Shaping a minibinder against a four helix bundle protein

A tyrosine, offering a broad ring for packing and a hydroxyl for hydrogen bonding, stands out on the helical face of this target, a four helix bundle protein. The effects described here are all calculated from predicted structures of the interface, and neither structures nor outcomes are measured.

The target sequence, possibly one domain of the protein, is: MKNEVGMINTVADRVAADEAHATAHDRKLNREVSRQKAETEDAEWKRISKIPESSSDLIVITKVKKLGAYVIAATEKSPAKYRGVFVNRMQNYCLDALQDMLNANFIRPADAENRRLRAQYQTDALIKLKMLAYVAMVAQNAGCILLRQYKQISLQIGETVNLLSAWKKSDEEKWKRTQEV

The starting binder, 70 residues long, is: DDDLKKERIDEFLEILKEQKKKSSNKEFYDAAEKSLEKFKKGEKLDIKELHKKADDEQPNLIMGIYINVI

In silico complex, binder last:
């Protein structure tokens, strides 16, 4: 089994980056900039959260839309050298996961083939969210996004994955009942 | 598949137990272990509780759960 804990044990790299950027004054300034950005992003989330749920039957689709909006906002001012390797990848994983979920939701599970295709799109979305998690971790370690932004992305990935996994499991339980005959 | 998932969870739990010994934030590791035991039994991960107890270094462990366990 792959040892992803080795990536987690790069604490020394993150501490070194913090020390390179931090004096007491610089830390205070960085926190104030982060607070202002968080207030702006909170106002945007409040606006998005008023989208009528009747336009979507699934909360997971709302969550991945919010995640994508946050990732786009969080990477807005990332240094240009990170655009191809981190920024575009993170944004595209969000939008592609959204596309997969829309495809899954569009497919009516009327026969076994459609049920299989629908489940495949749900799995494809999950893989893209895992890729987002990995790229966001490396991006934060490199300085592309702030620690606070990384924490928020981690929270929203977890919430989205919980709902996606529940959706897939609910479908599988329904289909097991119908397949038994 | 269910056996494979349980095996991945058990492997990650051993990593958490080892890292807990070196950490000053034992509360996070206790919460993560408890959450993974519940997940092993079919319950959802408590994402908010994990993030509430994390400090600056534990988000990588949470991401590791997403990548390797889920």
């Amino acid at each position: 089994m792959k040892n992803e804990v080795g990536m987690i044990n790069t604490v020394a790299d993150r501490v070194a980056a913090d020390e390179a950027h931090a004096t007491a004054h610089d830390r205070k300034l960085n926190r104030e900039v982060s607070r202002q950005k968080a207030e702006t992003e909170d106002a945007e989330w409040k606006r998005i959260s008023k989208i009528p749920e009747s336009s979507s039957d699934l909360i997971v689709i709302t969550k991945v839309k919010k995640l994508g909006a946050y990732v786009i906002a969080a990477t807005e001012k990332s240094p240009a050298k990170y655009r191809g390797v981190f920024v575009n990848r993170m944004q595209n994983y969000c939008l592609d996961a959204l596309q997969d979920m829309l495809n899954a939701n569009f497919i009516r599970p009327a026969d076994a083939e459609n049920r299989r295709l629908r489940a495949q799109y749900q799995t494809d979305a999950l893989i893209k969210l895992k890729m987002l998690a990995y790229v966001a971790m490396v991006a934060q370690n490199a300085g592309c996004i702030l620690l606070r932004q990384y924490k928020q992305i981690s929270l929203q990935i977890g919430e989205t994955v919980n709902l996606l996994s529940a959706w897939k499991k609910s479908d599988e339980e329904k289909w097991k009942r119908t397949q038994e005959v | 598949d269910d056996d494979l998932k349980k095996e991945r969870i058990d492997e990650f739990l051993e990593i958490l137990k080892e890292q807990k010994k070196k950490s000053s934030n034992k509360e996070f590791y206790d919460a993560a272990e408890k959450s993974l035991e519940k997940f092993k039994k079919g319950e959802k991960l408590d994402i908010k509780e994990l993030h509430k107890k994390a400090d600056d270094e534990q988000p990588n462990l949470i991401m590791g759960i997403y990548i390797n366990v889920i």

That tyrosine is the target's Tyr150. The binder's fourth helix lies across it and nearby Ala133, Ser154 and Ile157, while its third helix meets the target's Leu155. Every substitution is made in the binder, and each variant is compared with the template, the best design so far.

Q: Tighter or looser binding after Ile47Val?

A: Tighter, by prediction, and this variant becomes the template. In the binder's third helix, isoleucine and valine both pack against the target's Leu155 and Gly158. Valine is one carbon smaller and may fit this nonpolar patch more easily, though the unchanged contacts do not explain the gain.

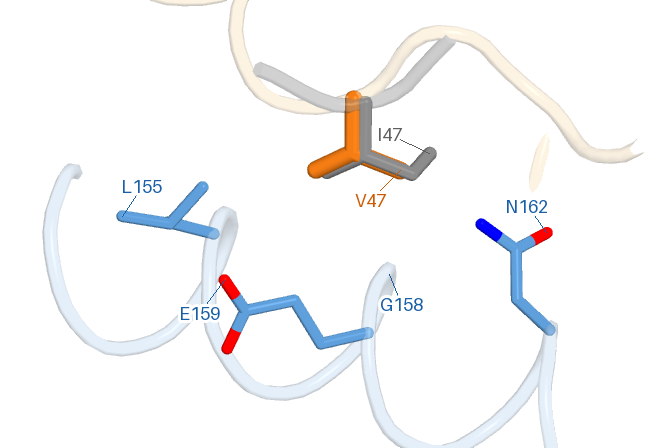
Ile47Val near the target's Leu155 and Gly158, with the old side chain gray, the new one orange and target residues blue. Throughout, dashed lines are the polar contacts of just the one model drawn; the text follows the consensus of the predictions, so the two can differ.

Q: Would Asn60Arg likely compromise the binder's hold on the target?

A: Yes, severely in the prediction, so the template stays. Asn60, in the fourth helix, rests on the target's Met137 and hydrogen-bonds to Tyr150. With arginine, no reliable bound arrangement emerges. A long, positively charged side chain may be hard to accommodate between these uncharged neighbors.

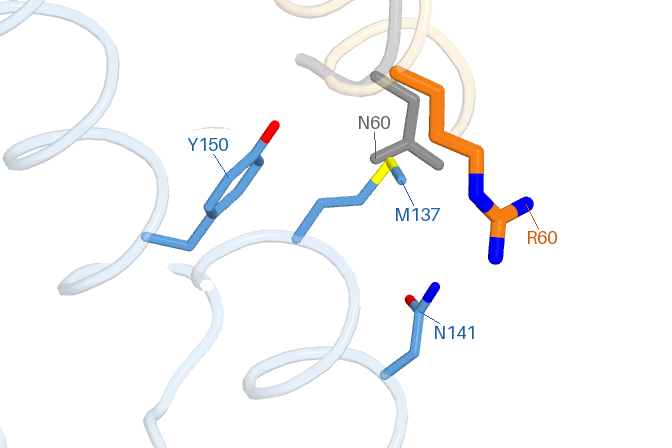
Asn60Arg beside the target's Met137, Asn141 and Tyr150.

Q: What would you expect if Leu45Ile and His51Lys were applied together?

A: Expect much weaker binding, and the pair is dropped. The backbone of Leu45, in a loop, hydrogen-bonds to the target's Asn162. His51, in the third helix, packs and hydrogen-bonds with the target's Ser154 and Leu155. The variant cannot be placed with confidence. Lysine may be a poor stand-in for a compact polar ring, but either substitution could be responsible.

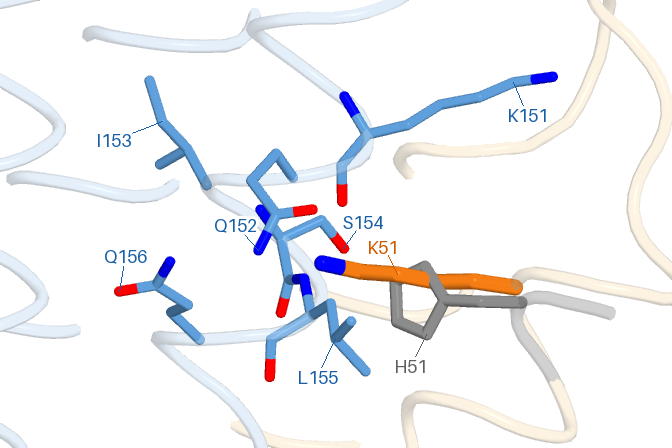
His51Lys laid onto the earlier design's pose, near the target's Ser154 and Leu155.

Q: Tighter or looser binding after Lys44Gly with Ile67Leu?

A: Neither, really, in the prediction, and the template is unchanged. Loop residue Lys44 packs on the target's Asn162, which glycine only grazes. In the fourth helix, Ile67 packs on the target's Ala133 and Tyr134 and makes a backbone hydrogen bond to Lys130. Leucine instead packs on Lys130 and Tyr134, without that bond. The binder's Val47 also gains the target's Glu159, while its Met63 loses Ile157, so gains and losses may cancel.

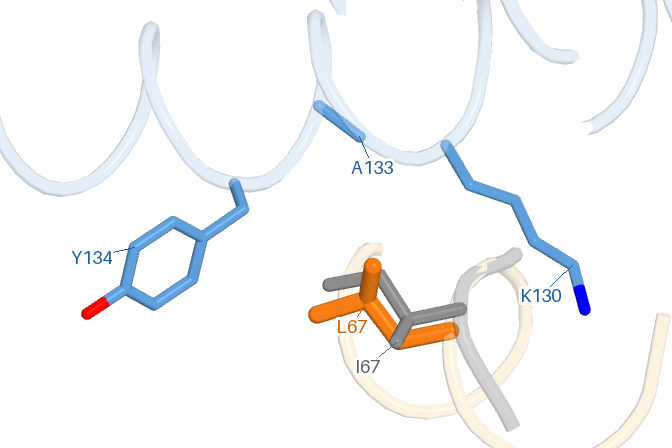
Ile67Leu beside the target's Lys130, Ala133 and Tyr134.

Q: Would Lys44Phe likely compromise the binder's hold?

A: Unlikely; the hold is predicted to tighten, and the substitution joins the template. Phenylalanine keeps lysine's packing on the target's Asn162 and extends it to Ala166. A flat, nonpolar ring probably covers this stretch of helix better than a flexible, charged chain does.

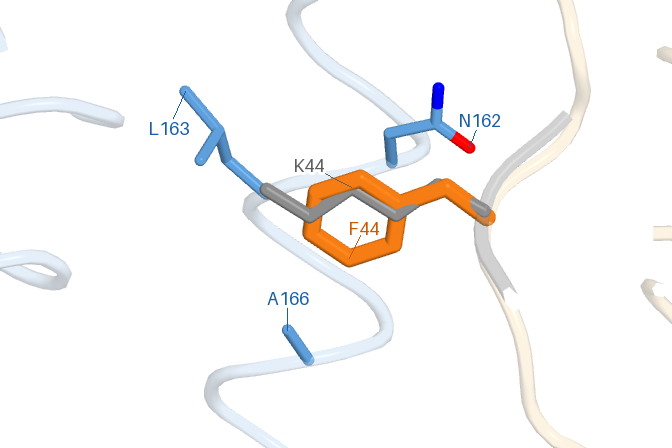
Lys44Phe beside the target's Asn162, Leu163 and Ala166.

Q: What would you expect from Glu37Asn?

A: Expect roughly unchanged binding, so glutamate stays. The position lies in the binder's second helix, and neither side chain makes lasting contact with the target. Removing a charge there seems to matter little.

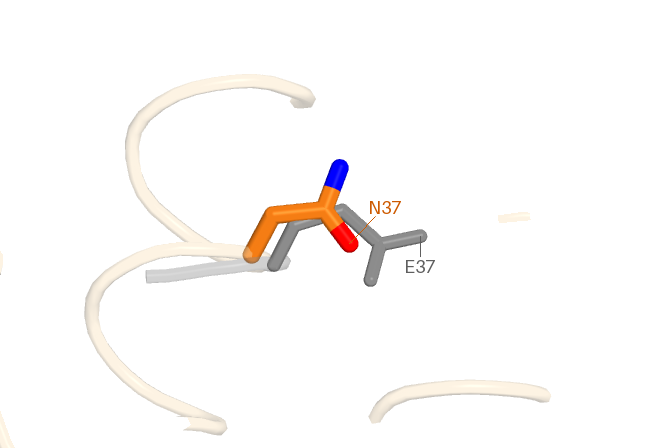
Glu37Asn, with no target residue close enough to be drawn.

Q: Tighter or looser binding after Asn60His with Ile70Val?

A: Tighter, as modelled, and both enter the template. Histidine keeps asparagine's packing on the target's Met137 and its hydrogen bond to Tyr150, then adds packing on Tyr150 and a hydrogen bond to Asn141. At the binder's tail, isoleucine touches the target's Leu126 and Val161, whereas valine here touches only Val161. A compact polar ring plausibly fits where arginine's long chain does not, but the credit cannot be divided between the two substitutions.

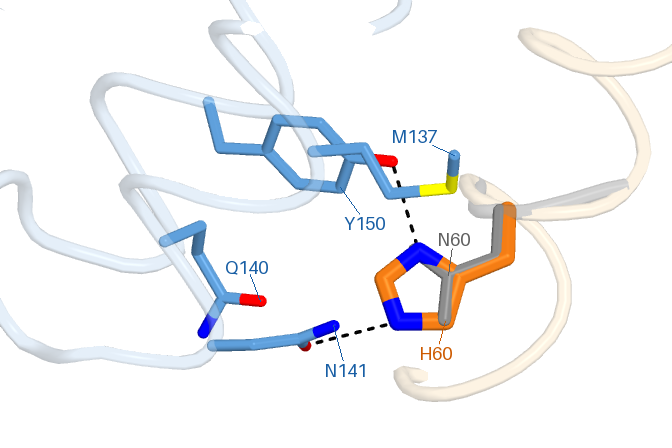
Asn60His among the target's Met137, Gln140, Asn141 and Tyr150.

Q: Would Tyr66Ala likely compromise the binder's hold?

A: Yes, the predicted hold is far weaker, and tyrosine stays. From the fourth helix, Tyr66 packs on the target's Ser154, Ile157 and Gly158 and hydrogen-bonds to the backbone of Ser154. Alanine merely brushes Gly158 and Val161. The binder shifts: its His60 loses the bond to the target's Asn141, and its Ile67 trades packing on Tyr134 for Lys130. Glycine, having no side chain, probably leaves a hollow on the target that a large ring fills and a methyl cannot.

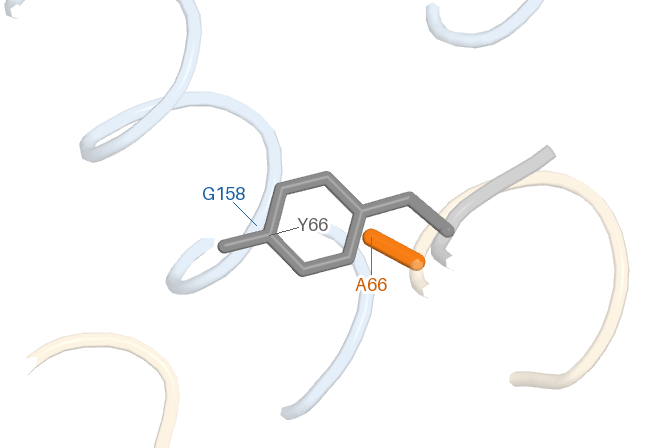
Tyr66Ala near the target's Gly158, with the old binder laid onto the new pose.

Q: What would you expect from Ile67Glu?

A: Expect weaker binding, and the variant is set aside. Glutamate retains the backbone hydrogen bond to the target's Lys130 but gives up isoleucine's packing on Ala133 and Tyr134. The binder moves, and its Phe44, Asp56 and Pro59 lose contacts while its Phe39 and Met63 gain some. Given that leucine is tolerated in the earlier pair, this patch seems to prefer a nonpolar side chain.

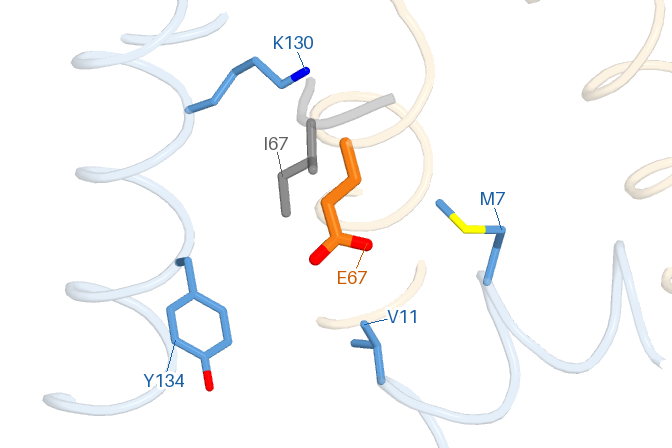
Ile67Glu near the target's Lys130 and Tyr134, with the old binder laid onto the new pose.

Q: Tighter or looser binding after Leu45Gln?

A: Far looser, by prediction, so leucine stays. The template's backbone hydrogen bond from this position to the target's Asn162 gives way to a complex too uncertain to interpret. Glutamine has the same backbone, so that contact does not explain the loss. Leucine's particular shape and nonpolar character may support the loop, which would also fit the earlier result with isoleucine.

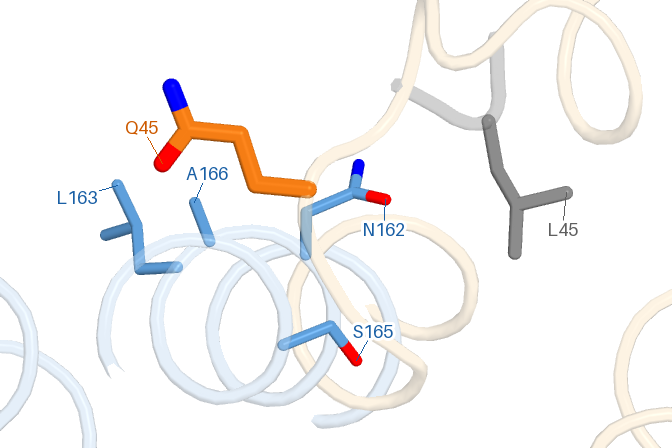
Leu45Gln laid onto the earlier design's pose, near the target's Asn162, Ser165 and Ala166.

Q: Would Lys48Glu likely compromise the binder's hold?

A: Unlikely; the computed hold stays about the same, and the template is kept. Lys48, in the third helix, only skims the target's Leu155 and Glu159. Glutamate puts a negative charge near Glu159, but at this edge of the interface, water may soften the repulsion.

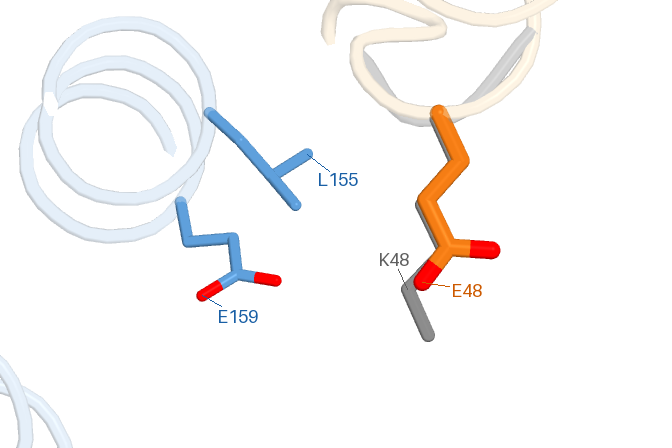
Lys48Glu near the target's Leu155 and Glu159.

Q: What would you expect from Leu45His together with Tyr66Phe?

A: Expect much weaker binding; neither is kept. No dependable placement is found, leaving in doubt both Leu45's bond to the target's Asn162 and Tyr66's packing around Gly158. Phenylalanine keeps the ring but lacks the hydroxyl that can bond to the target's Ser154 backbone. However, replacing Leu45 alone with glutamine is already very costly, so this pair cannot show that the hydroxyl is essential.

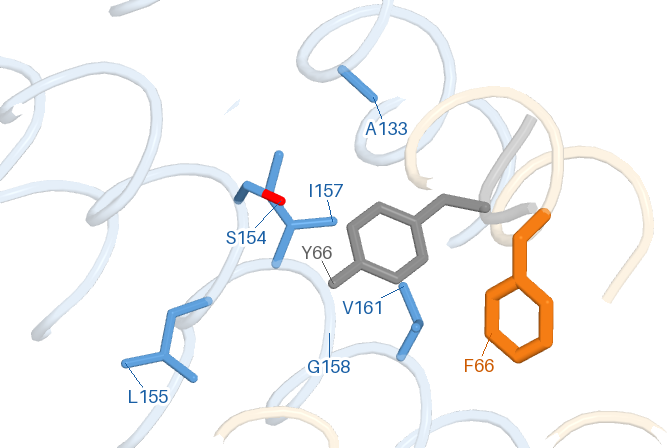
Tyr66Phe laid onto the earlier design's pose, near the target's Ser154, Ile157 and Gly158.

Q: Tighter or looser binding after Ile9Thr?

A: Tighter, in the prediction, and threonine enters the template. Neither residue, in the binder's first helix, touches the target steadily, yet the binder resettles. Its Gly42 backbone gains a hydrogen bond to the target's Lys169, its Tyr66 gains packing on Ala133, and its Phe44 exchanges a contact with Leu163 for one with Ser165. The benefit is presumably indirect, perhaps through altered packing among the binder's own helices.

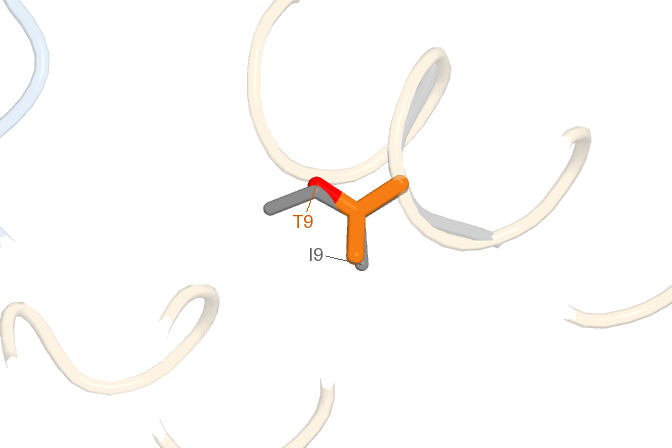
Ile9Thr, with the old binder laid onto the new pose and no target residue close enough to be drawn.

Q: Would Ile15Phe likely compromise the binder's hold?

A: Unlikely; the predicted hold is much the same, and isoleucine stays. This first-helix position has no persistent target contact with either side chain. The binder shifts again, but the larger ring brings no evident benefit.

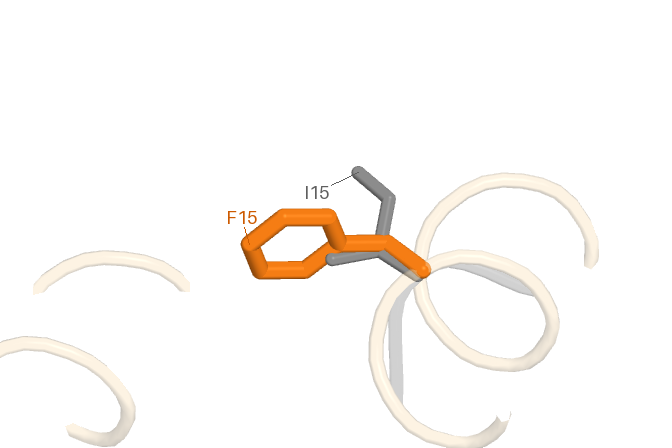
Ile15Phe, with no target residue close enough to be drawn.

Q: What would you expect from Ser24Asp?

A: Expect roughly unchanged binding, so serine stays. Neither residue at this loop position engages the target consistently. The binder moves, losing the bond from its Gly42 to the target's Lys169 and a contact between its Val70 and Leu126, which suggests that these outlying contacts contribute little individually.

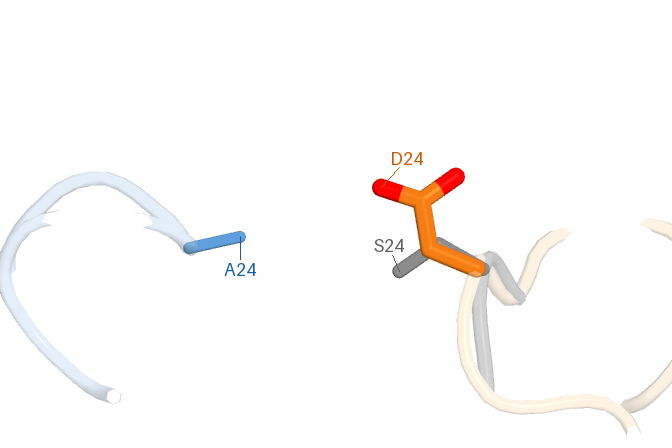
Ser24Asp near the target's Ala24, with the old binder laid onto the new pose.

The best design overall carries Ile9Thr, Lys44Phe, Ile47Val, Asn60His and Ile70Val. It is predicted to bind far better than the starting binder, with a confidently modelled interface.

Its sequence is: DDDLKKERTDEFLEILKEQKKKSSNKEFYDAAEKSLEKFKKGEFLDVKELHKKADDEQPHLIMGIYINVV

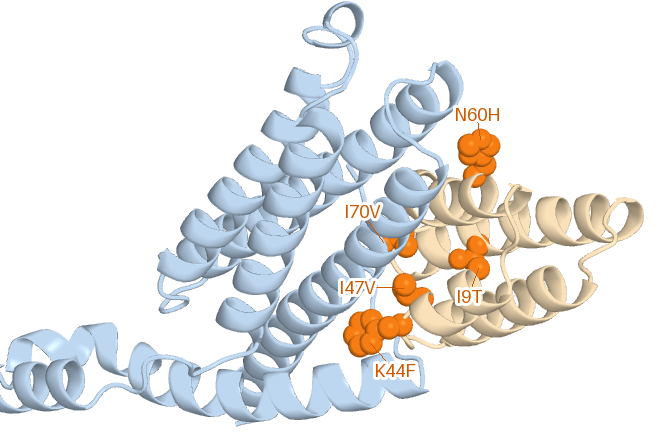
The whole final complex, with the target pale blue, the binder pale orange and the side chains that differ from the start as orange spheres.

For this target, the predictions favor a binder whose fourth helix supplies a large aromatic residue, Tyr66, over the target's Ser154, Ile157 and Gly158, and a nonpolar one at position 67 against Ala133 and Tyr134. A compact hydrogen-bonding side chain at position 60, histidine in the best design, suits the target's Met137, Asn141 and Tyr150. Nearby, they favor valine at binder position 47 against the target's Leu155 and Gly158, phenylalanine at 44 over Asn162 and Ala166, and leucine at 45. Threonine at 9 appears to help from a distance.

The binder's His51, Pro59 and Met63, and the salt bridge from its Asp56 to the target's Lys151, complete the main interface, though none is tested alone. The predictions argue against arginine at binder position 60, alanine at 66, glutamate at 67 and replacing Leu45, since every variant that changes that leucine loses a credible bound arrangement.